User: The target is a TfoX/Sxy family protein from a Xanthomonadales bacterium.

Target sequence: MTASEKIRNVGPRSAAWLRQVGVRNTEELKAMGSVEVFRRIVKAGFKPSLNLLYAMAGAEDDCHWTALDEDRKAALILAAEQINTEAKVRRKAHALGRDPDEMVAQHREALAQAAAEATGD

Starting minibinder: SKEVLVDAMEVRADLLEGLVKKQFNDPKLAEKVVAIFEKQAAGVVKAFERAAKEDPEAAKLLKRLRKIVRKAKKKHKGLVDAIKKANN

A model of the two together, with the target as the first chain:
Amino acid sequence: MTASEKIRNVGPRSAAWLRQVGVRNTEELKAMGSVEVFRRIVKAGFKPSLNLLYAMAGAEDDCHWTALDEDRKAALILAAEQINTEAKVRRKAHALGRDPDEMVAQHREALAQAAAEATGD
Amino acid sequence: SKEVLVDAMEVRADLLEGLVKKQFNDPKLAEKVVAIFEKQAAGVVKAFERAAKEDPEAAKLLKRLRKIVRKAKKKHKGLVDAIKKANN
């Protein structure tokens, strides 16, 4: 059993990262959502593990992360991949002297257009 | 732009390989993640195939995109096979 005083499945170093992005408890984690919290931690320059994303998703779902089903885990892995791709886009934008947020938005838009074309036929 | 999407697909494929490797003790999850990525990649290829009918730049990029997707599929299959072998 995890202690009732902390976010389920989350150790002290990860809890400090969560506080850096404005998440101090499970209620705030649920309000923001695990994927968005993970994104903000990566954007802040930390390198959170996939295990942290699982841990937060378990806390969000009020369960131990080992109870996450395969569909949930698969979605989290793909979300982590997308977030890490965005981090690489930001680093490239910085190296080119461009606005990182604008460049990420351009990549998101291009992906959305491709997805819409794939489903809209 | 279409070139940005093709570049991003290559980056996505490489990053997914790294994440799937960390699932070395869960072959069903590794298989599922790779299958979902392949479905997404197939959708991007279909979008480029439609665009290529009227846009020569899309036709040029389609050739590169197909190569990226083919290479990724081979690498990801090898990884899933290795994970299955390691788990019986």

All structures and binding effects described here are computed predictions, not measurements.

What does L to M at position 29 of the binder do?

Reply: L29, in the second helix, rests against target K73, A74 and I77. The mutant is inferior by the score. Methionine keeps those contacts and adds target E70, so branched leucine may simply fit better than a longer, more flexible chain.

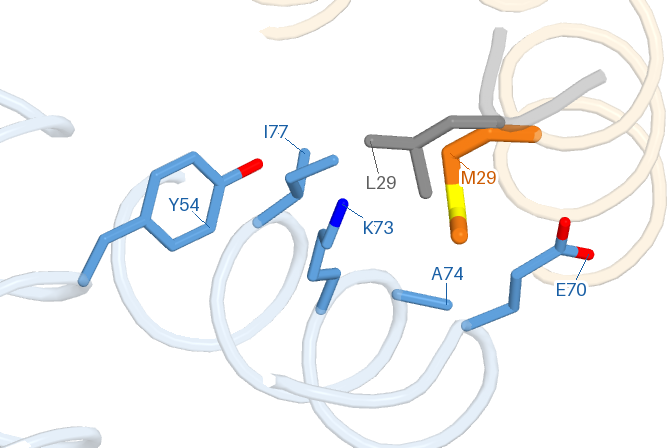
L to M at position 29 beside target E70, K73, A74 and I77, with the old side chain gray, the new orange and the target blue. The close-ups each come from a single predicted structure, whose polar contacts are dashed; the description keeps to bonds found in a majority of the models.

User: What about L to A at position 16 with K to R at position 28?

Reply: L16, in the first helix, grazes target I77, L78 and E81, while K28, in the second, brushes target E70. The pair is far inferior by the score, and no reliable binding mode emerges. Alanine may leave a hydrophobic gap, but the two effects cannot be separated.

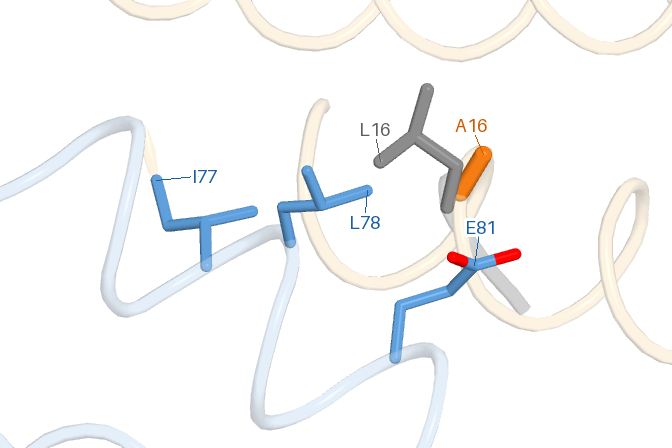
L to A at position 16, near target I77, L78 and E81.

User: And K to E at position 32 with G to A at position 43?

Reply: K32 lies against target E70 and A74 and forms a salt bridge with D71. G43, further along the second helix, just reaches target A118. By the score this mutant is inferior, and its placement is uncertain. Glutamate facing two acidic residues could be repelled, though the alanine may also contribute.

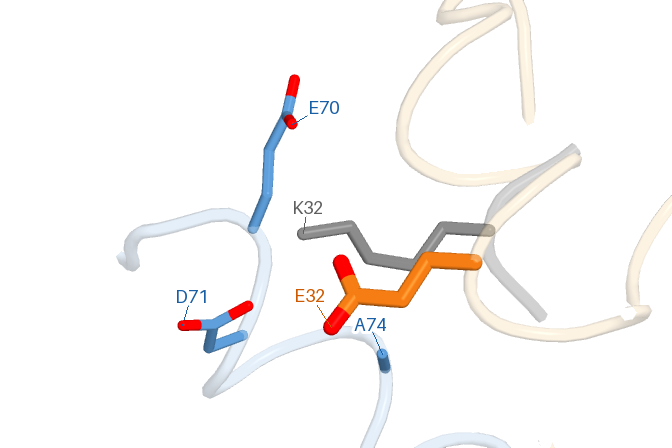
K to E at position 32, near target E70, D71 and A74.

User: How does R to Y at position 12 fare?

Reply: R12, in the first helix, contacts target T85 and makes a salt bridge with E81. Tyrosine is far inferior by the score. The model cannot dock it with confidence, plausibly because a neutral ring cannot replace the charge pairing.

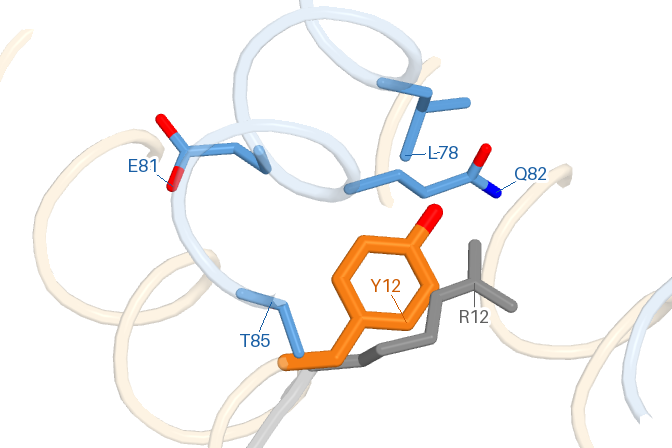
R to Y at position 12, near target L78, E81, Q82 and T85.

User: What happens with V to F at position 11?

Reply: V11, also in the first helix, leans on target K88. This mutant is far superior by the score and becomes the parent. F11 touches target T85 as well as K88, and binder L15 gains contact with target E81. The larger ring probably covers more of the lysine's hydrocarbon stem and the surface beside it.

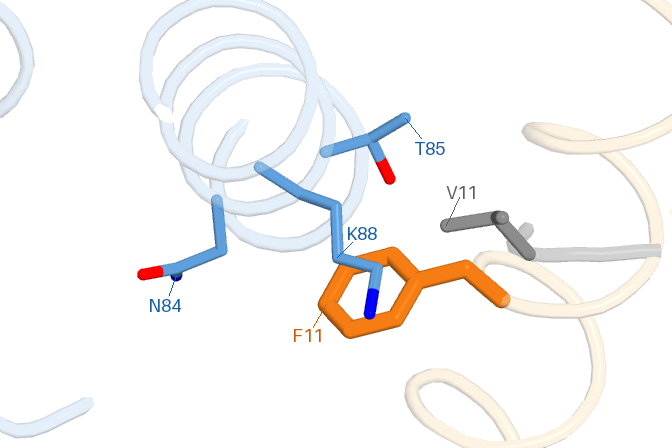
V to F at position 11, near target N84, T85 and K88.

User: What about L to I at position 5 with G to R at position 43?

Reply: L5, early in the first helix, sits against target A110 and L111, and G43 skims target A114 and A118. The combination proves far inferior by the score, with no dependable docked structure. Arginine may crowd a close approach between helices, but neither replacement is isolated.

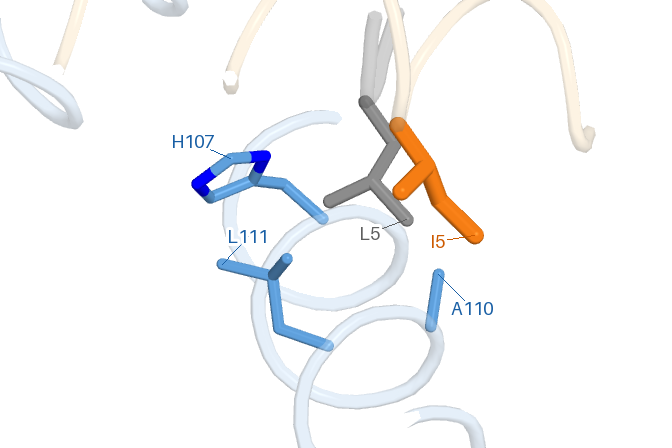
L to I at position 5, near target H107, A110 and L111.

User: And L to D at position 5?

Reply: The parent's leucine contacts target A110 and L111. By the score, aspartate is far inferior. It finds no stable partner and the binder shifts, losing the F11 contact with target K88 and the R12 bridge to target E81. In this parent, leucine seems to help hold the binder in place.

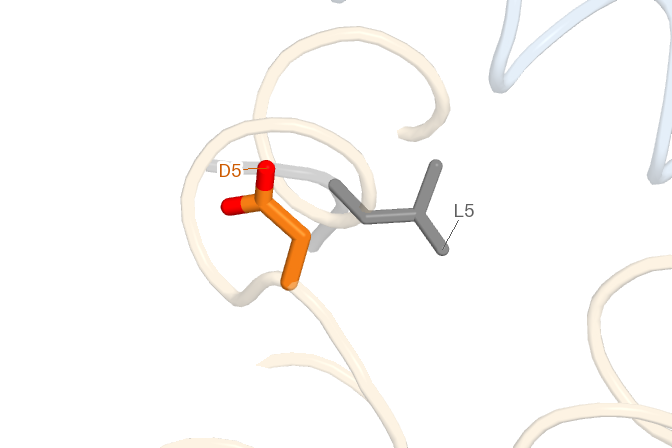
L to D at position 5, with the old binder overlaid on the new pose and no target residue near enough to draw.

User: What of L to I at position 19 with R to E at position 50?

Reply: L19, in the first helix, touches target L50, I77 and E81. Binder R50, in the second, hydrogen bonds to the backbone of target E117. The result is inferior by the score. I19 retains only target I77, and E50 has no lasting contact. Either leucine's reach or arginine's hydrogen bond could be what is missed.

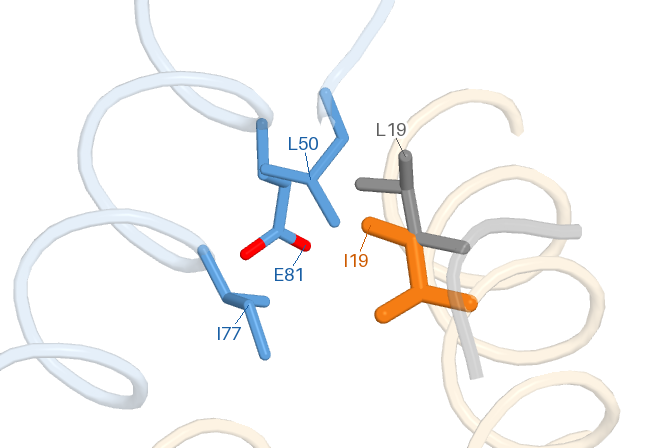
L to I at position 19, near target L50, I77 and E81.

User: What if L to D at position 5 comes with V to A at position 44?

Reply: L5 rests on target A110 and L111, while V44, in the second helix, lightly touches target L111 and A114. This pair is superior by the score, and both replacements enter the parent. D5 hydrogen bonds to target H107, A44 grazes target A114, and binder K39 and K46 gain target A118 and E117, respectively. Since aspartate alone fares badly, alanine makes the difference here, perhaps by letting the helices settle differently. Its effect without D5 is unknown.

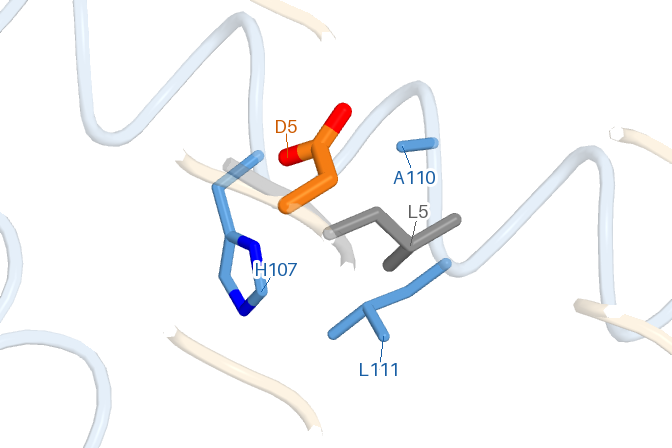
L to D at position 5, near target H107, A110 and L111.

User: How about L to F at position 16 with K to R at position 46?

Reply: L16 now lies against target E81. K46, in the second helix, contacts target E117 and forms a salt bridge with D121. The score rates this mutant far inferior, and no trustworthy complex is predicted. Arginine preserves the charge, so the bulky ring is the likelier cause, though that is unproven.

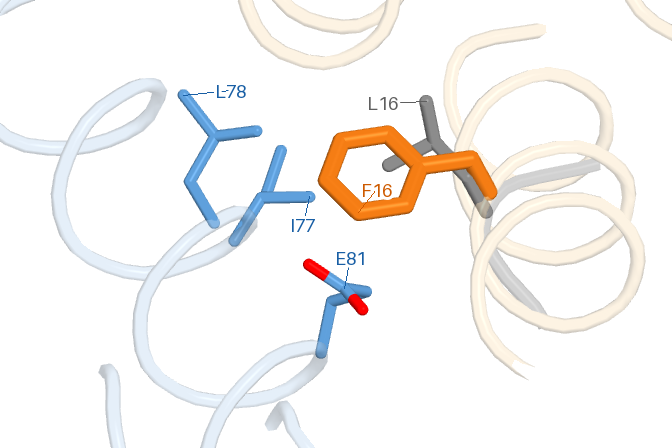
L to F at position 16, overlaid on the parent's pose, near target I77, L78 and E81.

User: And R to F at position 12?

Reply: R12 still touches target T85 and pairs with E81. Phenylalanine is far inferior by the score. The binder moves, putting F12 against target A110, L111 and A114 and taking F11 off target K88. Together with the tyrosine result, this suggests that arginine's charge pairing sets the binder's position.

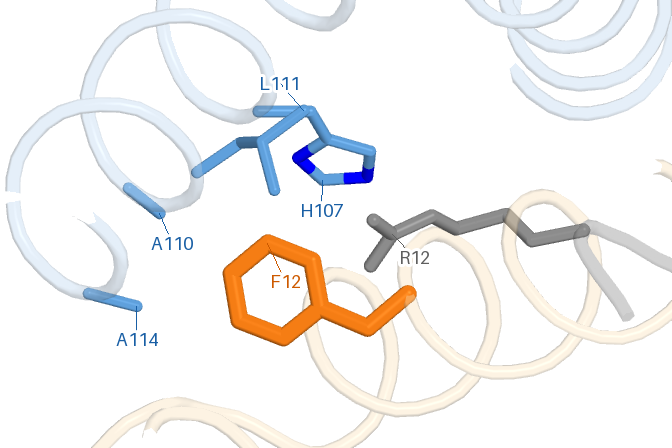
R to F at position 12, with the old binder overlaid on the new pose, near target H107, A110, L111 and A114.

User: What does K to Y at position 46 do?

Reply: K46 contacts target E117 and pairs with D121. By the score, tyrosine is inferior. It keeps E117 but loses D121, so this acidic patch appears to prefer a positive side chain.

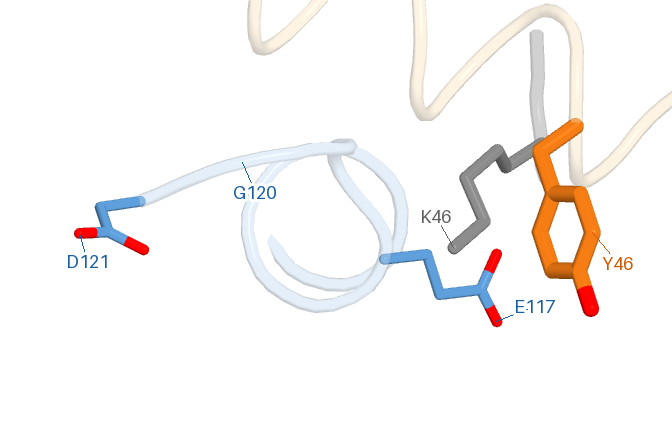
K to Y at position 46, near target E117, G120 and D121.

User: What about D to I at position 5 with Q to F at position 23?

Reply: D5 hydrogen bonds to target H107. Q23, in the first helix, hydrogen bonds to target Y54 and touches I77. The mutant comes out far inferior by the score. The binder shifts, I5 only brushes target A114, and F23 has no consistent partner. Losing either hydrogen bond might explain it.

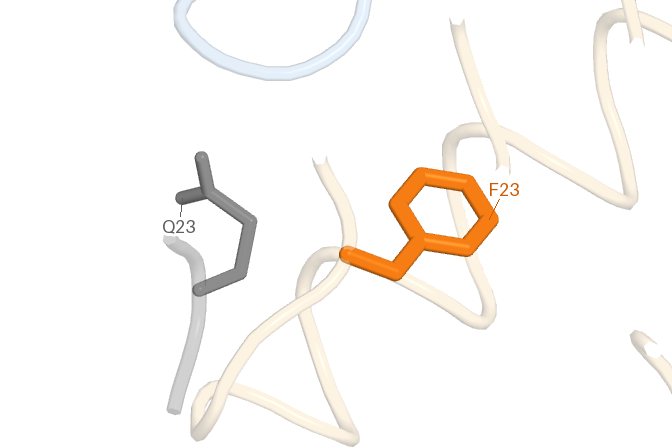
Q to F at position 23, with the old binder overlaid on the new pose and no target residue near enough to draw.

User: And Q to E at position 40 with A to L at position 44?

Reply: Both residues, in the second helix, make only glancing contact with target A114. Together the replacements are far inferior by the score, leaving the docking unresolved. Leucine may be too large here, or the added negative charge unwelcome. The sparse contacts do not settle which.

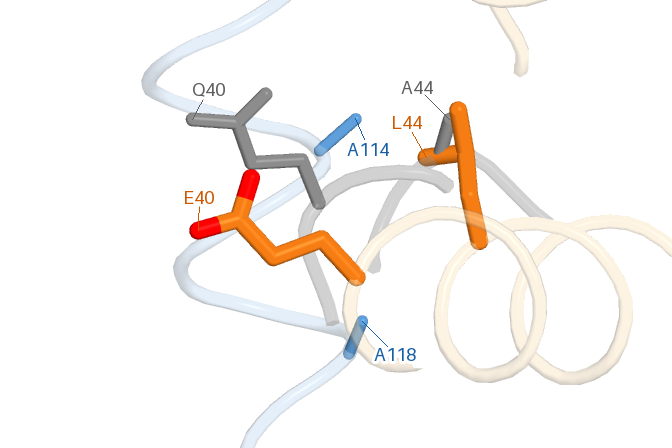
A to L at position 44 and Q to E at position 40, near target A114 and A118.

User: How does D to I at position 5 fare alone?

Reply: D5 has its hydrogen bond to target H107. The mutant is about level by the score, so the parent stays. I5 rests on target A110, and binder L15 regains target N84. With A44 present, either residue seems acceptable, which points to the phenylalanine at position 23 as the problem in the earlier pair.

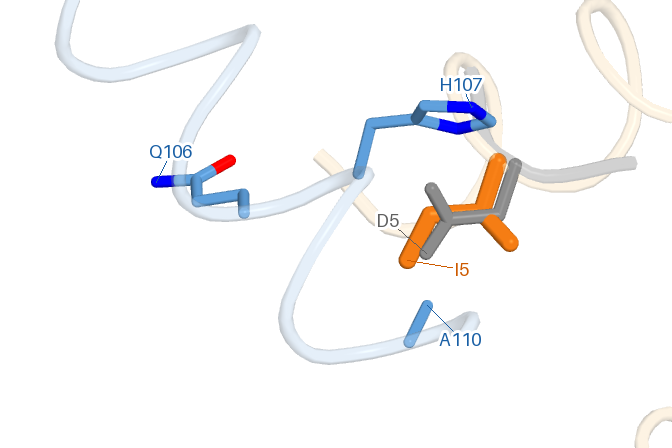
D to I at position 5, near target Q106, H107 and A110.

User: What about L to I at position 15?

Reply: L15, in the first helix, contacts target E81. Isoleucine is superior by the score and is carried forward. It touches target E81, N84, T85 and K88, while binder R12 gains target L111 and L19 gains target A80. Branching nearer the backbone probably suits this surface, outweighing the loss of D5's hydrogen bond and F11's contact with target T85.

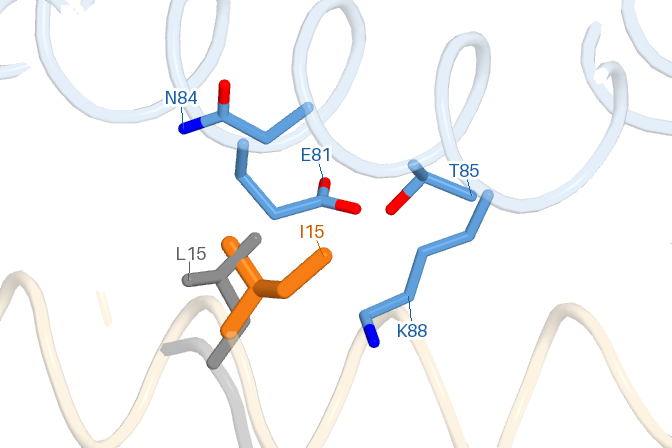
L to I at position 15, near target E81, N84, T85 and K88.

User: Which design is best overall, and what does this target want?

Reply: The best carries D5, F11, I15 and A44. It is far superior to the start by the score, with a confidently predicted interface.

Its sequence is: SKEVDVDAMEFRADILEGLVKKQFNDPKLAEKVVAIFEKQAAGAVKAFERAAKEDPEAAKLLKRLRKIVRKAKKKHKGLVDAIKKANN

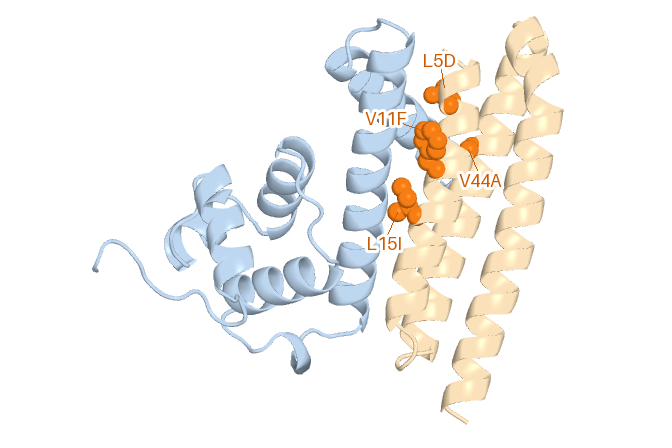
The final complex, with the target pale blue, the binder pale orange and the replaced side chains as orange spheres.

The predictions favor hydrophobic binder residues along the target helix running from E70 to K92: phenylalanine at 11, isoleucine at 15 and leucine at 29. Binder L16, L19, V33 and I36 fill out that face, though none is tested alone.

They also favor polar partners, above all binder R12 for target E81, along with K46 near target E117. With less direct evidence, they favor Q23 for target Y54, K32 for target D71 and R50 for target E117. Small residues appear to suit binder positions 43 and 44, opposite the target's alanines.

They disfavor aromatic rings at binder positions 12 and 46, and probably at 16 and 23, acidic residues facing the target's acidic patches, and aspartate at 5 while valine remains at 44.